Student: A phenylalanine sits on a loop at this site on the target, a class II aldolase/adducin N-terminal domain-containing protein from Enterobacteriaceae.

The target is MNSTAVAIHNHSIPAIHYMVAVSGTDHIPCIPYYTFGSPELADGVSKGIRESKSLLMQHHGMLAMDVTLEKTLWLAGETETLADLYIKCGGLHHDVPVLSEAEMTIVLEKFKTYGLKA

The starting minibinder is RPPSKEIALTLREAFRKLGYNVIDEDDDSFYVYDDDDDDDGDFVAAEEDEDGNPIFPVNIGGIPIYILALHNP

Structure prediction before any mutation:
């Protein structure tokens, strides 16, 4: 298990690497803490699911979803790796550089043929 | 560190907020359907990965989705 200090700080994972696009978006969102089963947590999860295939939940952990178990497990591992990378980058300098929106749009278009199959 | 039941409670409410029809079945299971489905709700119950993390297999509109929840210790 690599829980992420990123989730505890209620922070999304920004575009520190183009592989963030595996989530289907240019960041991995983080949902603020709410008690499990609460309507507030469900609201955050429903919005996060519409946006991304993986998301962080403050003090709860992470959700990952895909169309096969194998892809879901892979996505969870990649999300953990990206969170670890983000923590390490923040340890060097708290203002972490990110890829531009334009660069991430290019990557997202490329991933439509590479990583997203029905 | 809630067990799979708490994740299931969160997920079924999240599916309701997304506009799906949801019928509670048990503490940790439910049925979910798209608006266009006839009677074919998909049964959702927790399974586990090899580390004991909850996995929820769901089929919505003929598309299977696996939802994995990774808990912090």
């Amino acid at each position: 298990m690599n829980s992420t200090a990123v989730a505890i700080h209620n922070h999304s994972i920004p575009a520190i690497h183009y592989m963030v696009a595996v989530s289907g978006t240019d960041h991995i969102p983080c949902i603020p803490y709410y008690t499990f089963g609460s309507p507030e947590l469900a609201d955050g999860v429903s919005k996060g699911i519409r946006e991304s295939k993986s998301l962080l939940m403050q003090h709860h952990g992470m959700l990952a979803m895909d169309v096969t178990l194998e892809k879901t497990l892979w996505l969870a591992g990649e999300t953990e790796t990206l969170a670890d990378l983000y923590i390490k980058c923040g340890g060097l300098h708290h203002d972490v550089p990110v890829l531009s929106e334009a660069e991430m749009t290019i990557v997202l278009e490329k991933f439509k043929t590479y990583g997203l199959k029905a | 560190r809630p067990p799979s039941k708490e994740i299931a409670l969160t997920l079924r409410e999240a599916f309701r907020k997304l506009g799906y029809n949801v019928i509670d079945e048990d503490d940790d299971s439910f049925y979910v359907y798209d608006d266009d489905d006839d009677d074919d709700g998909d049964f959702v119950a927790a399974e586990e990965d090899e580390d004991g993390n909850p996995i929820f297999p769901v089929n919505i509109g003929g598309i299977p989705i696996y939802i994995l929840a990774l808990h912090n210790p």

How do they meet?

Tutor: Every structure and binding effect here is computed, not measured. The binder's first helix touches that phenylalanine, target Phe36, and follows a target helix, while its last strand pairs with a target strand. Mutations always refer to the binder, and each step builds on and is compared with the incumbent, the best design so far.

Student: Lys17, in the helix, touches target Ala42 and Asp43; Phe43 has no steady contact; Ala69, in the pairing strand, grazes target Met62 and Leu63. How would Lys17Arg, Phe43Tyr and Ala69Tyr fare?

Tutor: They are predicted to beat the start, and are kept. Arg17 forms a salt bridge with target Asp43. Tyr69 rests against target His60 and Leu63, hydrogen-bonding to the histidine's backbone. Charge pairing and fuller packing may both contribute.

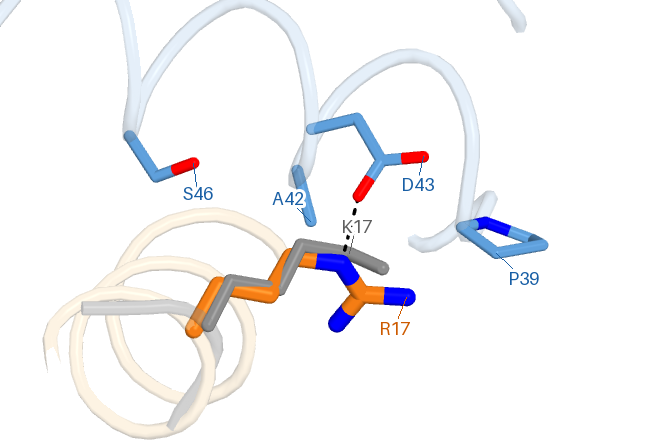
Lys17Arg near target Pro39, Ala42 and Asp43, with the old side chain gray, the new orange and target residues blue. Dashes in these pictures mark polar contacts in a single prediction; the description keeps to bonds found in a majority of the models.

Student: Along that strand, Ile65 grazes target Met65 and Asp66, and Leu70 pairs with target Met62; beyond it, Asn72 brushes target Met1. Should Ile65Leu, Leu70Val and Asn72His enter affinity maturation?

Tutor: Yes; predicted binding improves, so they join the incumbent. Leu65 packs more closely, Val70 keeps the pairing, and His72 hydrogen-bonds to target Ser3, Thr4 and the His60 backbone, plausibly securing the strand's end.

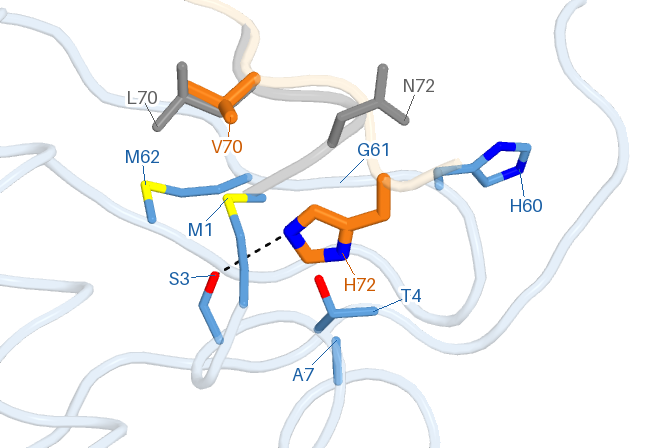
Asn72His and Leu70Val near target Ser3, Thr4, His60 and Met62.

Student: Helix residue Glu6 touches target Phe36; Pro2 and Tyr31 lack steady contacts. True or false: Pro2Ser, Glu6Asp and Tyr31Ile would boost affinity.

Tutor: False; predicted affinity falls sharply. No reliable binding arrangement emerges, so contacts cannot explain why.

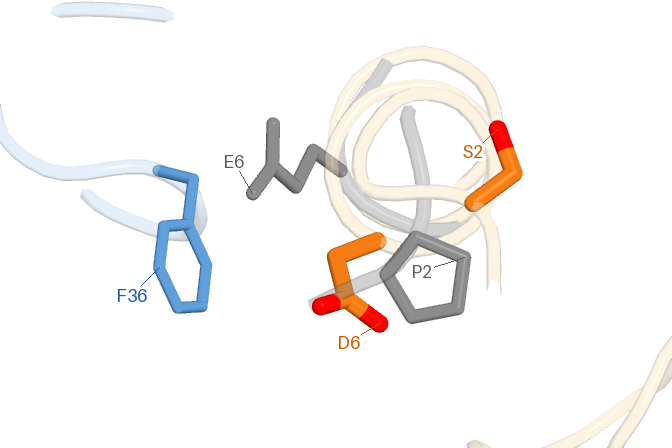
Glu6Asp and Pro2Ser, with target Phe36.

Student: Binder Tyr69 touches target Phe36, His60, Gly61 and Leu63. How does Tyr69Ala, with the noncontacting Pro2Ser and Tyr31Ile, alter recognition?

Tutor: Modelled recognition worsens greatly, leaving the binder's placement uncertain. Losing the ring may matter, but the other mutations also appeared in the previous setback.

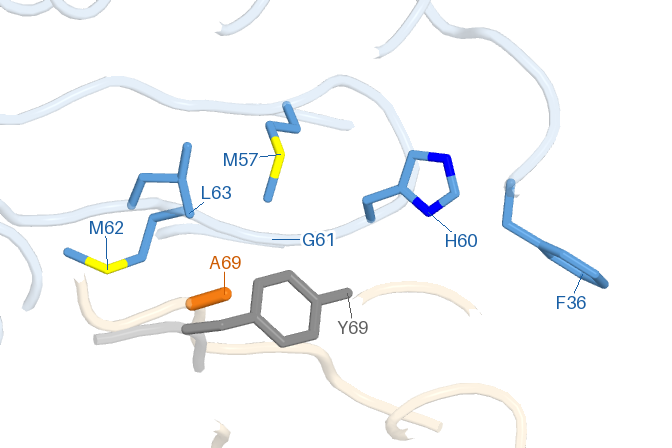
Tyr69Ala near target Phe36, His60 and Leu63.

Student: Helix residue Ile7 nestles against target Phe36, Met57 and Leu63. Were the binder to carry Ile7Leu, how would it fare?

Tutor: Far worse than the incumbent, by prediction. Leucine retains only target Phe36, suggesting that shape matters here as well as hydrophobicity.

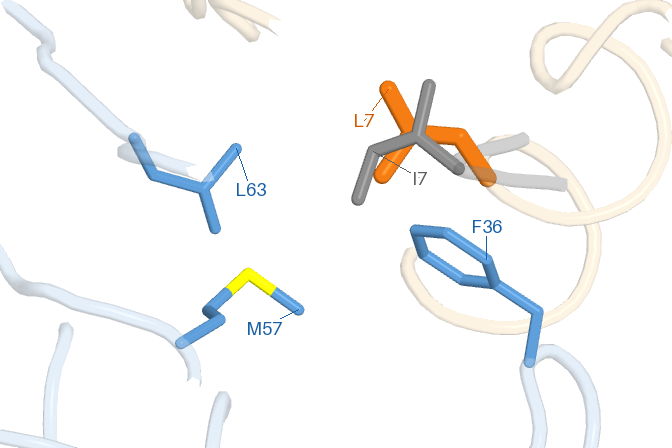
Ile7Leu beside target Phe36, Met57 and Leu63.

Student: Binder Glu25 and Gly61 lack steady contacts, while Tyr69 lies against target Phe36, His60 and Leu63. Should Glu25Val, Gly61Arg and Tyr69Ala advance?

Tutor: No; they undermine predicted binding. Ala69 only skims the target, and binder Ile7 loses target Met57 and Leu63. The ring may support neighbouring packing, though its effect isn't isolated.

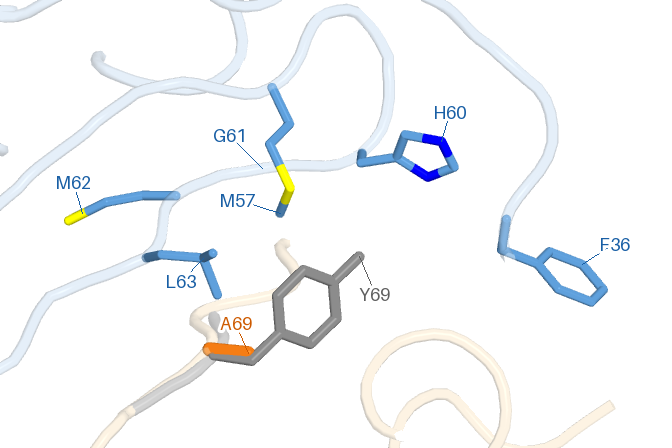
Tyr69Ala beside target Met57, His60 and Leu63.

Student: True or false: Ile7Met, where isoleucine meets target Phe36, Met57 and Leu63, would raise affinity.

Tutor: False; computed affinity drops. Methionine keeps those partners, but binder His72 loses target Thr4 while other contacts form, so the cause is unclear.

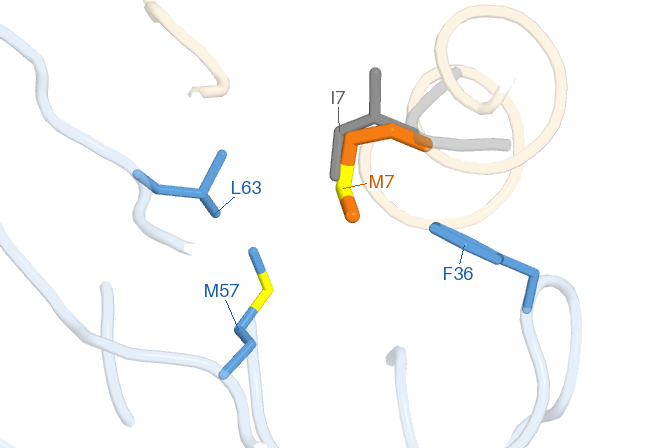
Ile7Met beside target Phe36, Met57 and Leu63.

Student: Binder Glu6 touches target Phe36, helix residue Leu18 meets target Ser46 and Arg50, and strand residue Ile55 meets target Leu69. How do Glu6Lys, Leu18Phe and Ile55Thr change recognition?

Tutor: Predicted recognition worsens. Lys6 keeps its partner, Phe18 touches target Ile49 and Arg50, and Thr55 scarcely reaches target Leu69. That reduced hydrophobic packing is one possible cause.

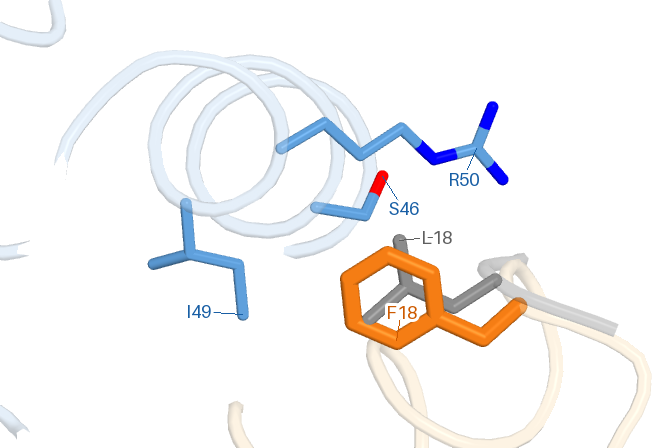
Leu18Phe near target Ser46, Ile49 and Arg50.

Student: Binder Ile7 occupies the target's Phe36 patch, and Leu65 and Ile67 both touch target Met65. How would Ile7Val, Leu65Ala and Ile67Phe fare?

Tutor: They are expected to do much worse, with no dependable complex. Shrinking two hydrophobic side chains while enlarging another might spoil the fit.

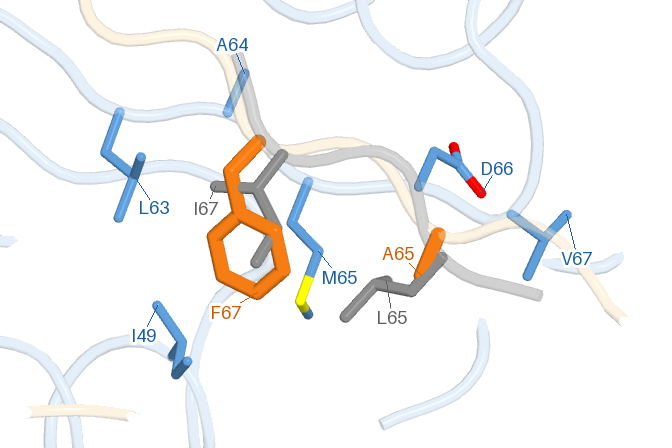
Ile67Phe and Leu65Ala near target Ile49, Met65 and Asp66.

Student: Asp27, in a binder loop, has no lasting target contact. Should Asp27Glu enter affinity maturation?

Tutor: Optional; predicted binding seems unaffected, and the incumbent stays. Glutamate preserves the charge and also lacks contacts, which probably explains it.

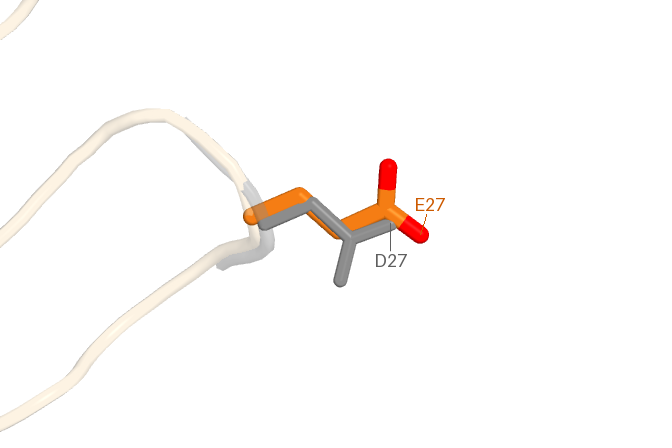
Asp27Glu, with no target residue close enough to draw.

Student: Helix residue Thr10 touches target Phe36, Leu41 and Val45. True or false: Thr10Asn would boost affinity.

Tutor: False; predicted affinity plunges. Asparagine hydrogen-bonds to the backbone of target Gly37 and Ser38 but loses Phe36 and Val45. Those bonds apparently cannot replace threonine's nonpolar packing.

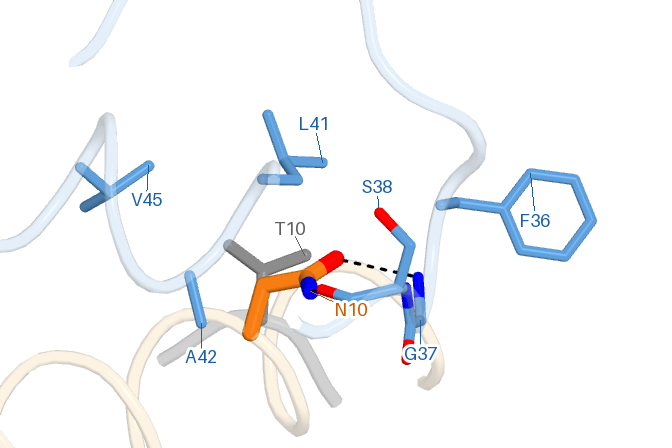
Thr10Asn among target Phe36, Gly37, Ser38, Leu41 and Val45.

Student: Asp42, in the binder's third strand, makes no steady target contact. How does Asp42Ser alter recognition?

Tutor: Modelled recognition improves, giving a new incumbent. Ser42 has no steady contact either, while target Met57 now touches binder Tyr69 instead of Ile7. That hardly explains the gain; easing repulsion in this acidic binder region might.

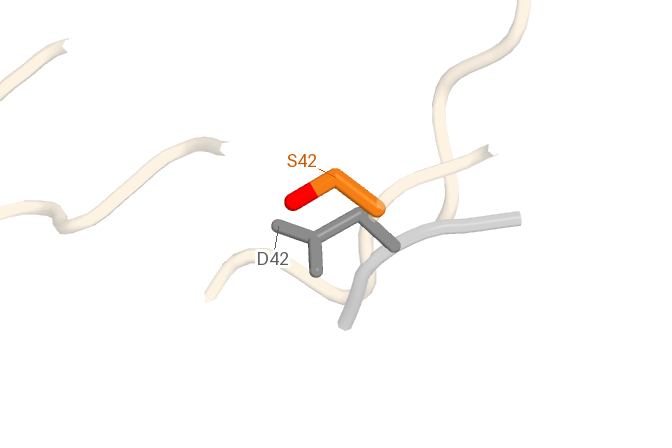
Asp42Ser, with no target residue nearby.

Student: Ser4, early in the binder's helix, also lacks a target partner. How would Ser4Ala fare?

Tutor: It is predicted to match the incumbent and isn't kept. Alanine likewise stays off the interface, presumably leaving little to change.

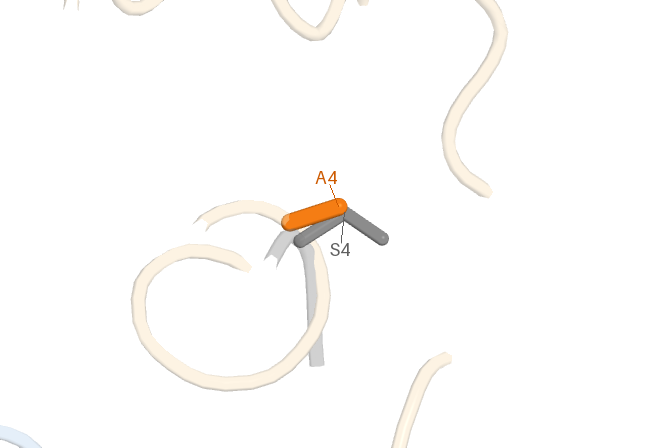
Ser4Ala, with no target residue in drawing range.

Student: Binder Ala14 touches target Val45 and Ser46; Leu18 touches target Ser46, Ile49 and Arg50; Tyr69 covers the patch around target His60. Should Ala14Lys, Leu18Val and Tyr69Lys advance?

Tutor: No; predicted binding suffers badly, and the binder cannot be placed reliably. Charges on these largely nonpolar surfaces may be costly, but no single mutation can be blamed.

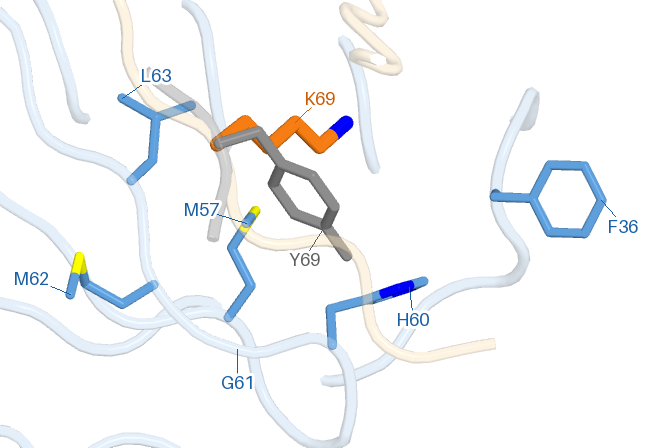
Tyr69Lys near target Phe36, Met57, His60 and Leu63.

Student: Binder Ile7 now touches only target Phe36. True or false: Ile7Met would boost this incumbent's affinity.

Tutor: False; computed affinity stays level, and isoleucine remains. Methionine trades target Phe36 for Leu63. Perhaps it costs less than before because isoleucine has less packing to lose.

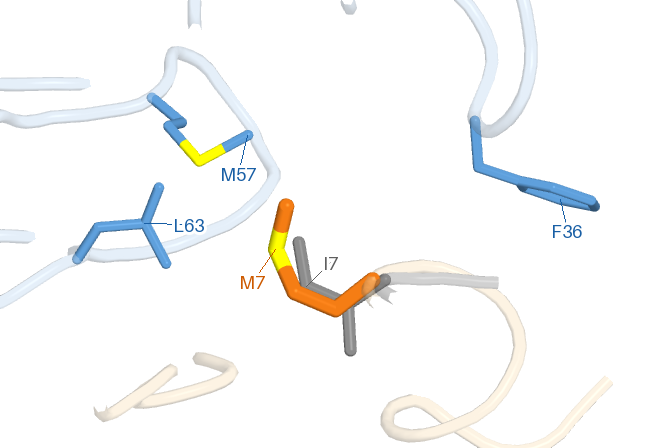
Ile7Met near target Phe36, Met57 and Leu63.

Student: Binder Glu6 and Ile7 touch target Phe36; strand residue Asn21 has no steady partner. How do Glu6Asp, Ile7Met and Asn21Val affect recognition?

Tutor: Predicted recognition deteriorates sharply. Asp6 keeps its contact and Met7 adds target Leu41, Met57 and His60, but the binder's helix loses packing at positions 10, 14 and 17. Since Ile7Met alone is neutral here, its companions or the combination seem responsible.

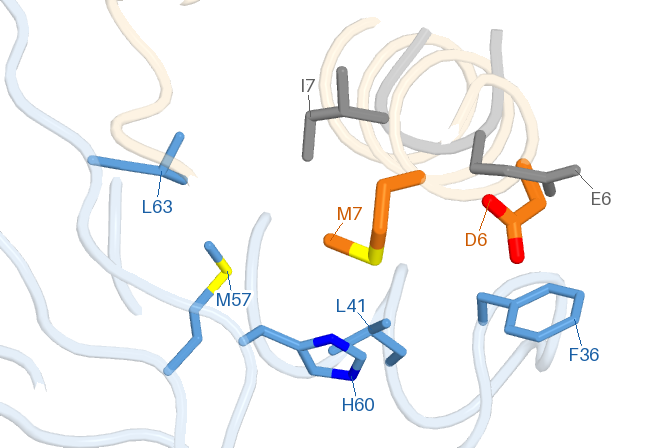
Ile7Met and Glu6Asp near target Phe36, Leu41, Met57 and His60.

Student: Binder Lys5 and Val58 lack steady contacts; His71, ending the pairing strand, hydrogen-bonds to the target's His60 backbone. How would Lys5Glu, Val58Met and His71Pro fare?

Tutor: The prediction puts them above the incumbent, so all are kept. Pro71 only brushes the target, but binder His72 gains target His59, and Ile7 regains target Met57. Proline may steady the strand's end, though its contribution isn't isolated.

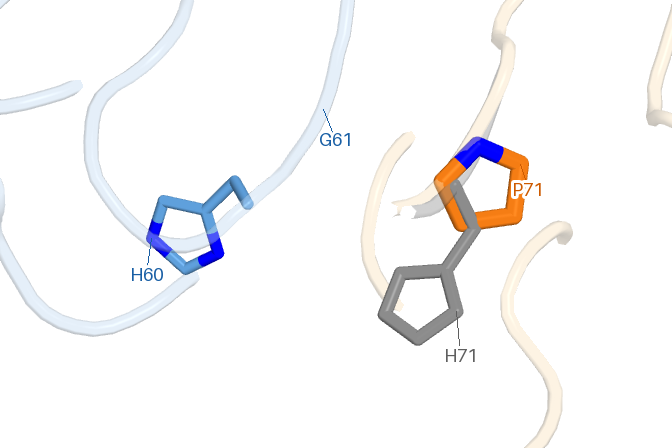
His71Pro beside target His60 and Gly61.

Student: Binder Glu6 touches target Phe36; Leu18 meets target Ser46, Ile49 and Arg50; Val70 contacts target Met1 and Met62. Should Glu6Leu, Leu18His and Val70Asp enter affinity maturation?

Tutor: No; predicted binding is far weaker. Leu6 keeps its partner, His18 retains only target Arg50, now with a hydrogen bond, and Asp70 keeps just its backbone pairing. Lost hydrophobic packing is a plausible cause.

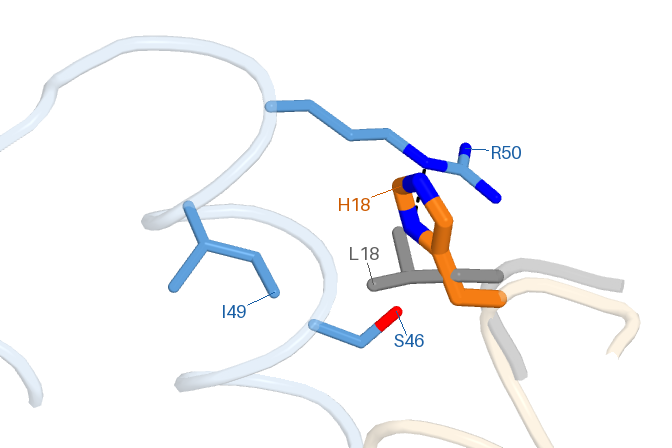
Leu18His near target Ser46, Ile49 and Arg50.

Student: Which design comes out best?

Tutor: The one carrying Lys5Glu, Lys17Arg, Asp42Ser, Phe43Tyr, Val58Met, Ile65Leu, Ala69Tyr, Leu70Val, His71Pro and Asn72His. It is predicted to bind far better than the start, with a confidently modelled interface.

Its sequence is RPPSEEIALTLREAFRRLGYNVIDEDDDSFYVYDDDDDDDGSYVAAEEDEDGNPIFPMNIGGIPLYILYVPHP

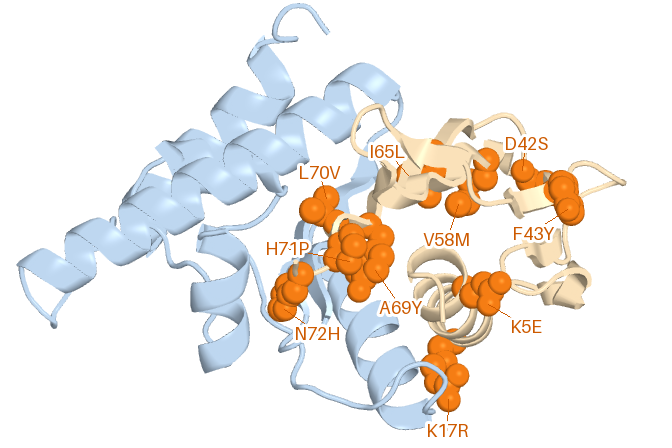
The final complex, with the target pale blue, the binder pale orange and side chains that differ from the start as orange spheres.

Student: So what does this target want?

Tutor: The predictions favor a strand whose positions 66, 68, 70 and 72 pair with the backbone of target Asp66, Ala64, Met62 and His60. They also favor Tyr69, His72 and nonpolar side chains at binder positions 55, 65, 67 and 70, although that evidence comes from grouped mutations.

On the binder's helix, single mutations support beta-branched Ile7 and Thr10 against the hydrophobic surface around target Phe36. Less directly, the predictions favor a small Ala14, Arg17 opposite target Asp43, and Leu18 against target Ile49. Away from the interface, they prefer serine to aspartate at binder position 42. They argue against leucine at 7, asparagine at 10, and combinations that remove the ring at 69 or trade nonpolar packing for polar or charged groups.